# Designing a nanobody against heat shock protein HspQ

The target is heat shock protein HspQ from unclassified Planctomycetaceae.

Target sequence: MLVRHRRYHYRGVIVTFDMECRAPTQWYEKNQTQPPRHQPWYHVLVHATGSVTYAAQDNLLLDAEGMPISHPLLEVYFDAWEDGRYLRNATPWESW

Starting nanobody, numbered sequentially along the chain: QVQLVESGGGLVQVGGSLRLSCVVSGSDDDFYPDGWYRQAPGKRREMVADISKDGSINYAGSVKGRFTISRDNAKKTSYLQMNNVKPEDTGVYYCLLNANDMWWGQGTQVTVSS

This is the structural model for those sequences.
């Protein structure tokens, strides 16, 4: 799914999600806004960068632009671009 | 737009040294990379070193005394000095920027050979 960040306005594609925040407590305690942990949190490949984010659902919007993205990890997790979306392959996300 | 880039990885012999760098770009804010994590194949990403909000530094027990985290705030750069490396230090090393999101770079591979 293509998304846009509500605050930073970056575009990206969701690789996977957790039903609740799995980030360690010490990372969460340093976070300035501390989005609630008890919501979905998404791993996002950030368009036009090599960066990845872990973002709370509250911070994400659906991306209405519908254009493809670029990311070095795109071909690791996705097989194809069809009808305005990326088709996820079976490669598991190995973080937390 | 904000991104993090890790660099400095490579092949290093047991007992050797390596210095990793992490640069934040595309931000006007006082965001500094303040953590280093690593992930070996088939394992979960684990903390290596981090700088708390109050400036205190924490290390994983397995690297204490061998690794040193530092940062250059003017360059928005974090460093991980790895000394006396061991085979178990092999993995992909990631820096962390804790803004509103958790931000990770693409990672830099460190391979320790005997």

All structures and outcomes here are computed, and none has been checked by experiment.

## CDR2 and CDR3 around target W27 and K30

D50F/K53Q comes out far behind the starting design in the prediction. In the binder's CDR2, D50 forms a salt bridge with target K30, which K53 only grazes. The mutant has no reliable pose, plausibly because phenylalanine cannot pair with the lysine's charge.

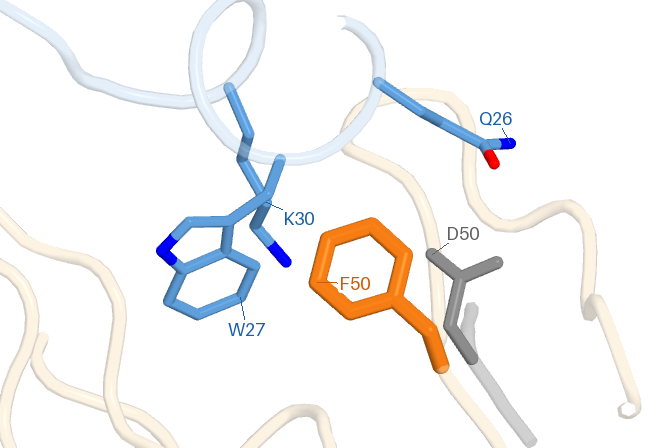
D50F near target Q26, W27 and K30, with the old side chain gray, the new one orange and target residues blue. Only one of the repeated predictions is pictured each time, with dashes for its possible hydrogen bonds; the text counts only contacts that most of the models share.

With N98E/W103R in CDR3, computed binding goes down. E98 keeps a hydrogen bond to target N31 but loses the one to the backbone of W27. W103 lay against target Y10, V46, S51 and T53, whereas R103 moves to W27, Y54 and W96. Its new hydrogen bonds may not repay the lost aromatic packing.

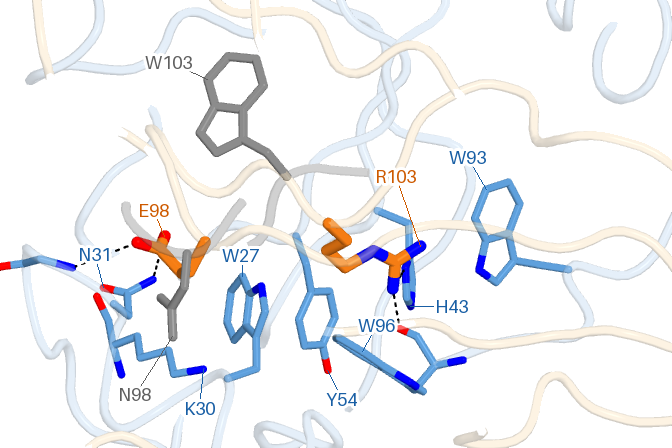
N98E/W103R among target W27, K30, N31, H43, Y54 and W96.

I51T/N98T comes out ahead in the prediction and becomes the running best. Binder position 51 keeps its backbone hydrogen bond to target K30. T98 gives up N31 but both packs against and hydrogen-bonds to target W27, while binder A99 gains a backbone bond with target Q32. A compact hydroxyl side chain may suit this spot, though neither edit is tested alone.

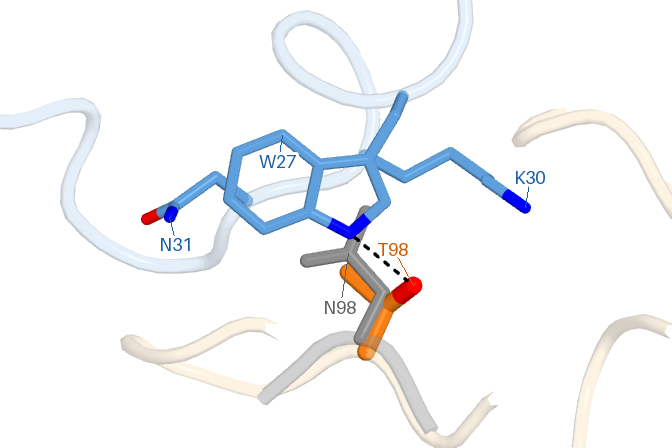
N98T beside target W27, K30 and N31.

## CDR3 on the target's strands, and the acids facing K30

Computed binding goes down sharply with D101F/M102L. Binder D101 hydrogen-bonds to target H5 and Y10, which a phenylalanine side chain cannot do. Binder M102 rests against target W27, Y54 and W96, where branched leucine may fit less well. No dependable pose emerges.

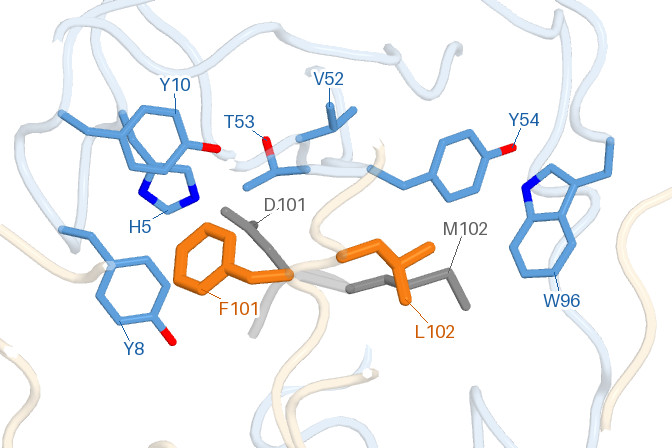
D101F/M102L laid onto the earlier pose, near target H5, Y10, Y54 and W96.

D50N/D101R also lands far behind in the prediction, without a settled pose. Asparagine removes the charge paired with target K30, and arginine puts a long cation where a short acid met target H5 and Y10. Either could be responsible.

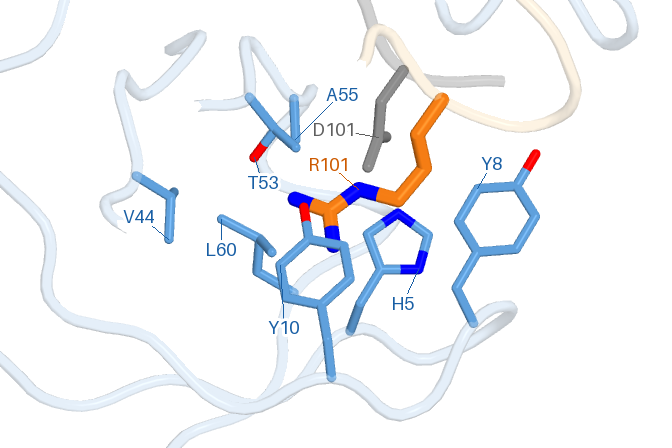
D101R laid onto the earlier pose, near target H5, Y8, Y10 and A55.

For D34E/D50Q, computed binding goes down steeply. Binder D34, in CDR1, shares target K30 with D50, each forming a salt bridge. One acid is lengthened and the other neutralized, and the complex becomes uncertain, suggesting that reach or charge matters here.

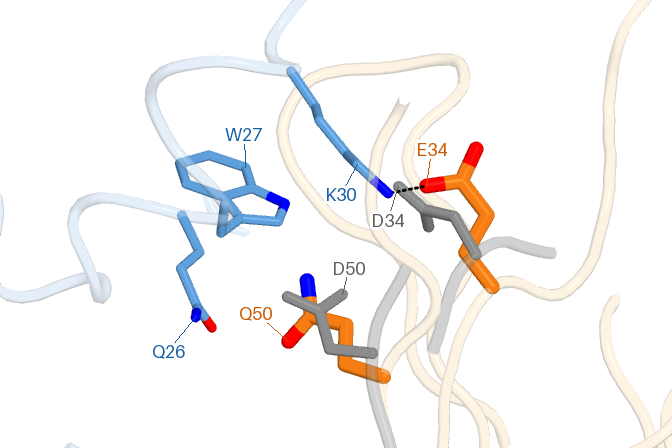
D34E/D50Q near target Q26, W27 and K30.

N100D/M102L/W103Y comes out far behind in the prediction. Binder N100 touches target R7 and Y8, and its side chain hydrogen-bonds to T33 and N59. Aspartate loses the amide's donor group, while the other edits reshape side chains lying against target aromatics. With no trustworthy pose, these effects cannot be separated.

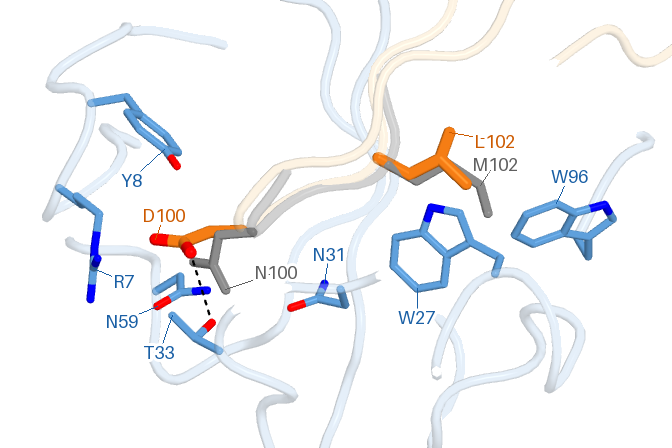
N100D/M102L near target R7, Y8, W27, T33, N59 and W96.

D50W/N100E/M102V sends computed binding far down, again leaving the pose unresolved. Tryptophan cannot form a salt bridge with target K30, glutamate adds charge beside target R7 and Y8, and valine may be too short to cover target W27, Y54 and W96.

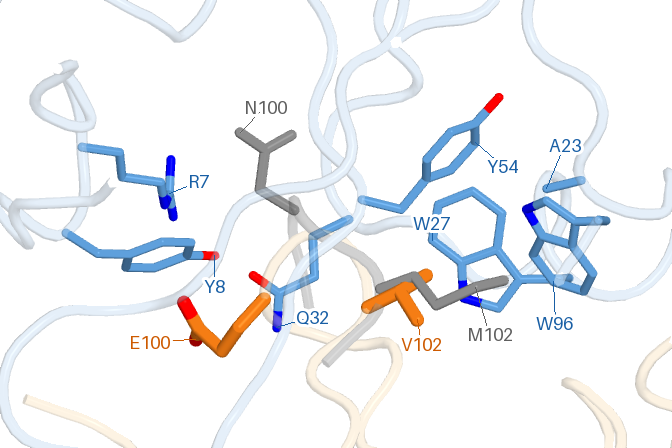
N100E/M102V laid onto the earlier pose, near target R7, Y8, W27, Y54 and W96.

## CDR2 and CDR3 along target R7, Y8 and K30 to T33

The prediction puts T98F/A99S far behind. Phenylalanine lacks the hydroxyl that bonded to target W27 and may crowd the site. Serine could in principle keep A99's backbone bond to target Q32, but the mutant yields no credible pose to inspect.

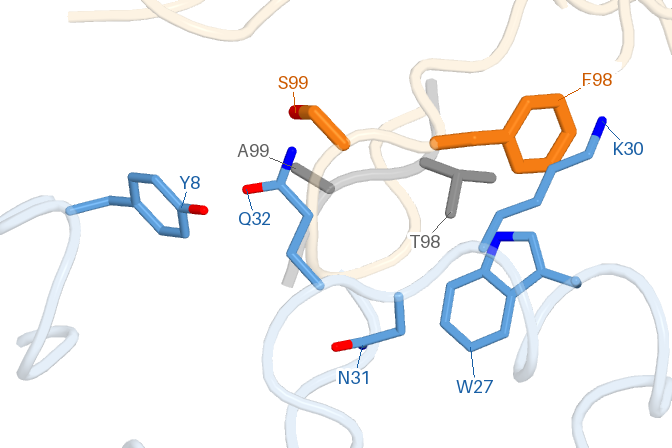
T98F/A99S near target Y8, W27, K30, N31 and Q32.

With D50E/S52T/N100Y, computed binding goes down. E50 keeps its charge but exchanges the salt bridge to target K30 for a hydrogen bond to Q26. T52, like the serine, only brushes K30. Y100 still lies against target R7 and Y8 but loses the side-chain bonds to T33 and N59. The lost polar contacts may explain the decline.

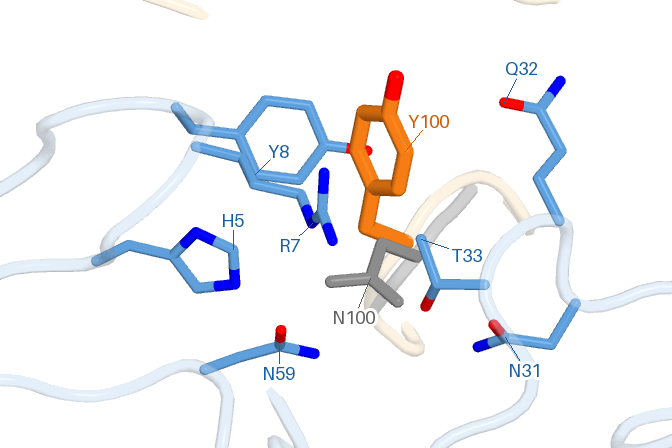
N100Y among target R7, Y8, N31, T33 and N59.

T51I/S52P/N100Q comes out far ahead in the prediction and is the new running best, with T98 retained. Position 51 returns to isoleucine and loses steady target contact, while P52 now presses against target K30. Q100 packs against target R7, Y8 and T33, keeping a backbone bond to N31.

Nearby, binder A99 trades its bond with target Q32 for packing against Y8, and binder D101 gains a bond to the backbone of target A56. Binder D34 loses its salt bridge. Proline may stiffen CDR2 and glutamine may seat CDR3 better, but no edit can be credited alone.

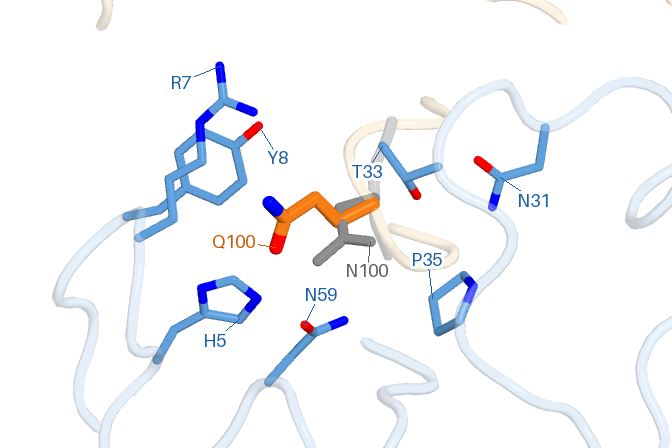
N100Q among target R7, Y8, N31, T33 and N59.

## CDR1 and the margins of the interface

Computed binding goes down heavily with F31I/K53D/M102L, and no firm pose is found. Isoleucine removes the CDR1 ring lying against target Y8, and aspartate reverses a charge at the fringe of target Q32. Leucine replaces a flexible methionine that now reaches target A23 as well as W27, Y54 and W96.

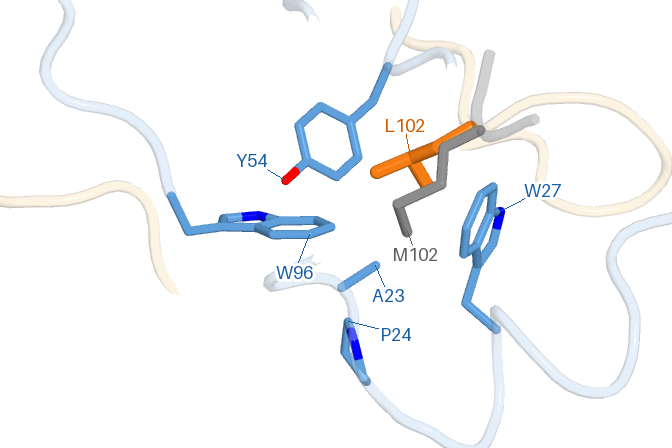
M102L near target A23, P24, W27, Y54 and W96.

D29Q/K53R falls far behind in the prediction. Before and after, binder position 29 only skims target Y8, and position 53 only skims target Q32. Framework R45 loses its hydrogen bond to target S95, but the contacts do not explain so large a drop.

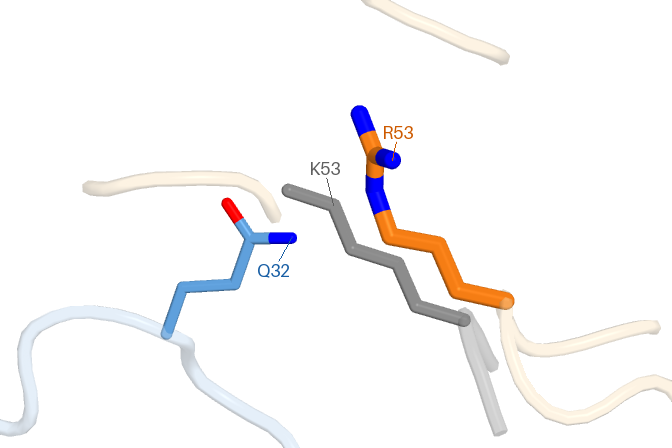
K53R beside target Q32.

K53R/D101N likewise takes computed binding far down. In the running best, D101 hydrogen-bonds to target H5, N59 and the backbone of A56. Asparagine keeps the size but loses the charge, and the pose is uncertain. Since K53R also appears in the previous mutant, D101N cannot take the blame alone.

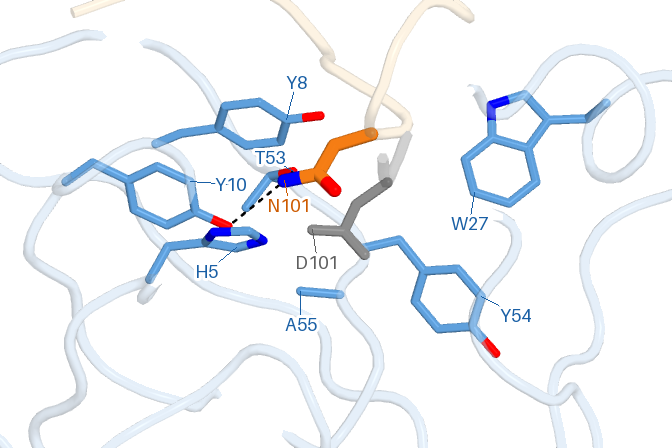
D101N near target H5, Y8, Y10, T53 and A55.

## The CDR loops around target Y8 and W27

A99L/Q100D comes out behind in the prediction. L99 still touches target Y8, and D100 gains a salt bridge with target R7 and a hydrogen bond to T33. However, binder T98 loses its packing with target N31, and D101 its bond to target A56. An attractive new charge pair apparently does not offset disturbed neighbours.

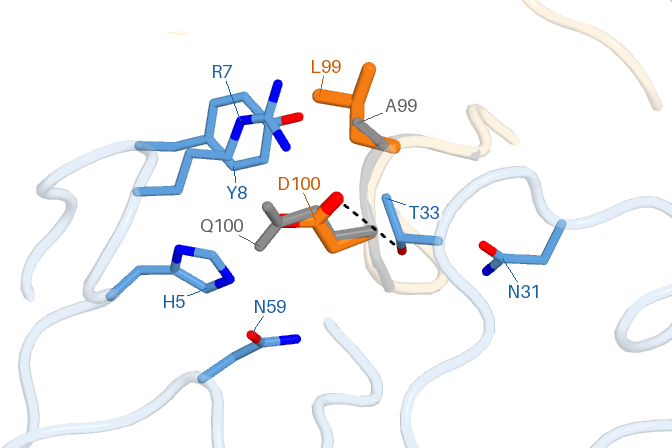
A99L/Q100D near target R7, Y8, N31, T33 and N59.

With A99G/D101M, computed binding goes down sharply and the binder has no reliable placement. Glycine removes the methyl group against target Y8 and may loosen the loop. Methionine cannot reproduce the aspartate's bonds to target H5, A56 and N59.

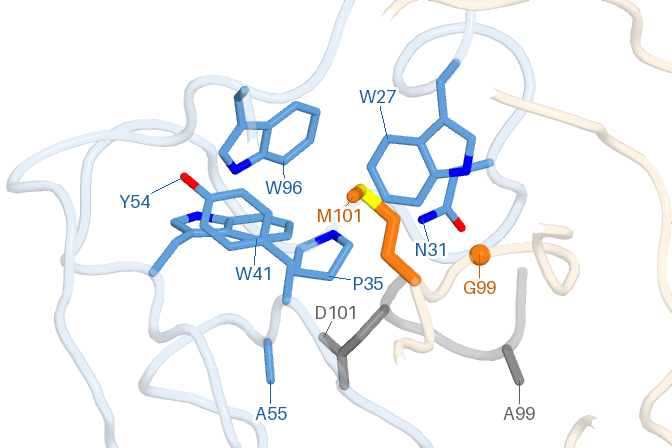
A99G/D101M laid onto the earlier pose, near target W27, N31, Y54 and A55.

D29S/F31Y/L96K ends up far behind in the prediction. Binder D29 and L96 make only glancing contact with target Y8 and W27, respectively, while F31 lies against Y8. The mutant's pose is unresolved. An added hydroxyl at 31 or a charge at the base of CDR3 might be poorly accommodated.

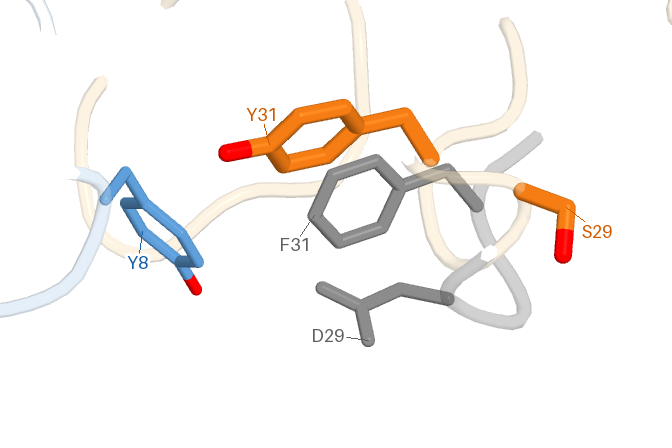
D29S/F31Y near target Y8.

For F31L/T98V/Q100K, computed binding goes far down. L31 leaves target Y8, V98 lacks the hydroxyl that bonded to target W27, and K100 retains only Y8, perhaps repelled by target R7. Binder D34 regains its salt bridge and binder Y37 reaches W27, but contacts of binder Q39, A99 and D101 are lost.

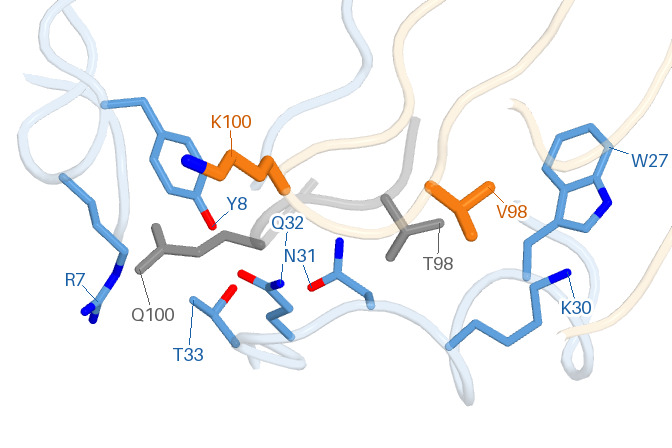
T98V/Q100K among target R7, Y8, W27, K30, N31 and T33.

P52D/M102L comes out far behind in the prediction. D52 hardly reaches target K30, despite its complementary charge. L102 keeps target W27 and Y54 but loses A23 and W96, and binder T98 loses its bond to W27. The D34 salt bridge returns, yet the lost contacts seem to matter more.

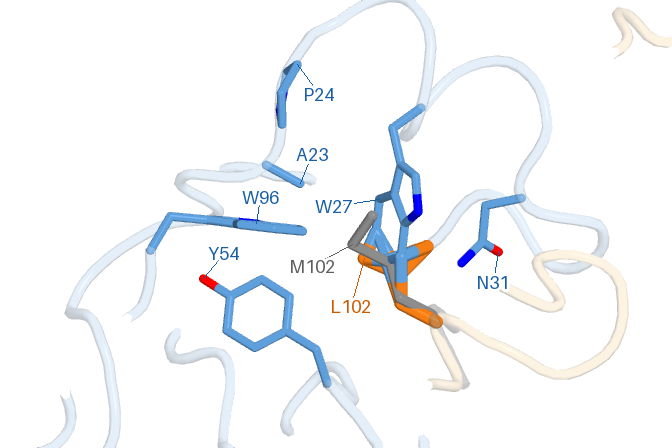
M102L among target A23, W27, Y54 and W96.

## The whole interface

The best design overall carries S52P/N98T/N100Q, with position 51 back at isoleucine. It comes out far ahead of the start in the prediction, with a confidently modelled interface.

Final sequence: QVQLVESGGGLVQVGGSLRLSCVVSGSDDDFYPDGWYRQAPGKRREMVADIPKDGSINYAGSVKGRFTISRDNAKKTSYLQMNNVKPEDTGVYYCLLTAQDMWWGQGTQVTVSS

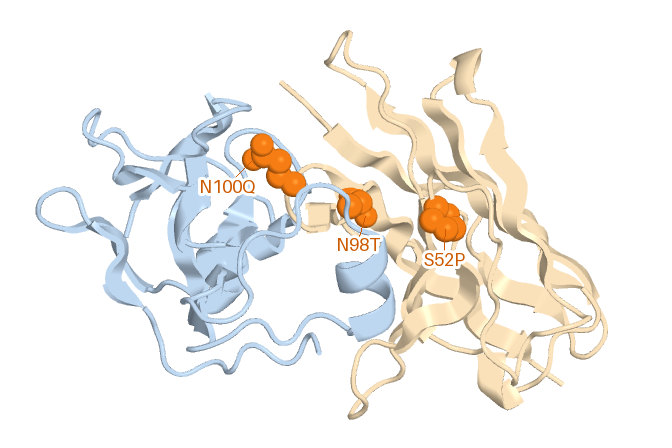
The final complex, with the target pale blue, the binder pale orange and side chains that differ from the start as orange spheres.

The predictions favor an interface carried by CDR3, though edits always came in groups, so each preference is an inference. They favor small, polar T98 against target W27, A99 against Y8, and neutral Q100 across R7, Y8 and T33. Short, acidic D101 bonds to target H5, A56 and N59. Flexible M102 spans target A23, W27, Y54 and W96, and aromatic W103 covers Y8, Y10 and T53. Backbone bonds from binder M102 and W104 to target Y54 and V52 align this stretch with a target strand.

Outside CDR3, the predictions favor F31 against target Y8 and P52 against target K30. Keeping binder D50 looks prudent, since every mutant replacing it comes out behind, although its salt bridge is not among the final contacts. The computed outcomes argue against charge at binder positions 98 and 100, branched replacements for M102, loss of the acid at 101, and trading snug packing for an extra salt bridge.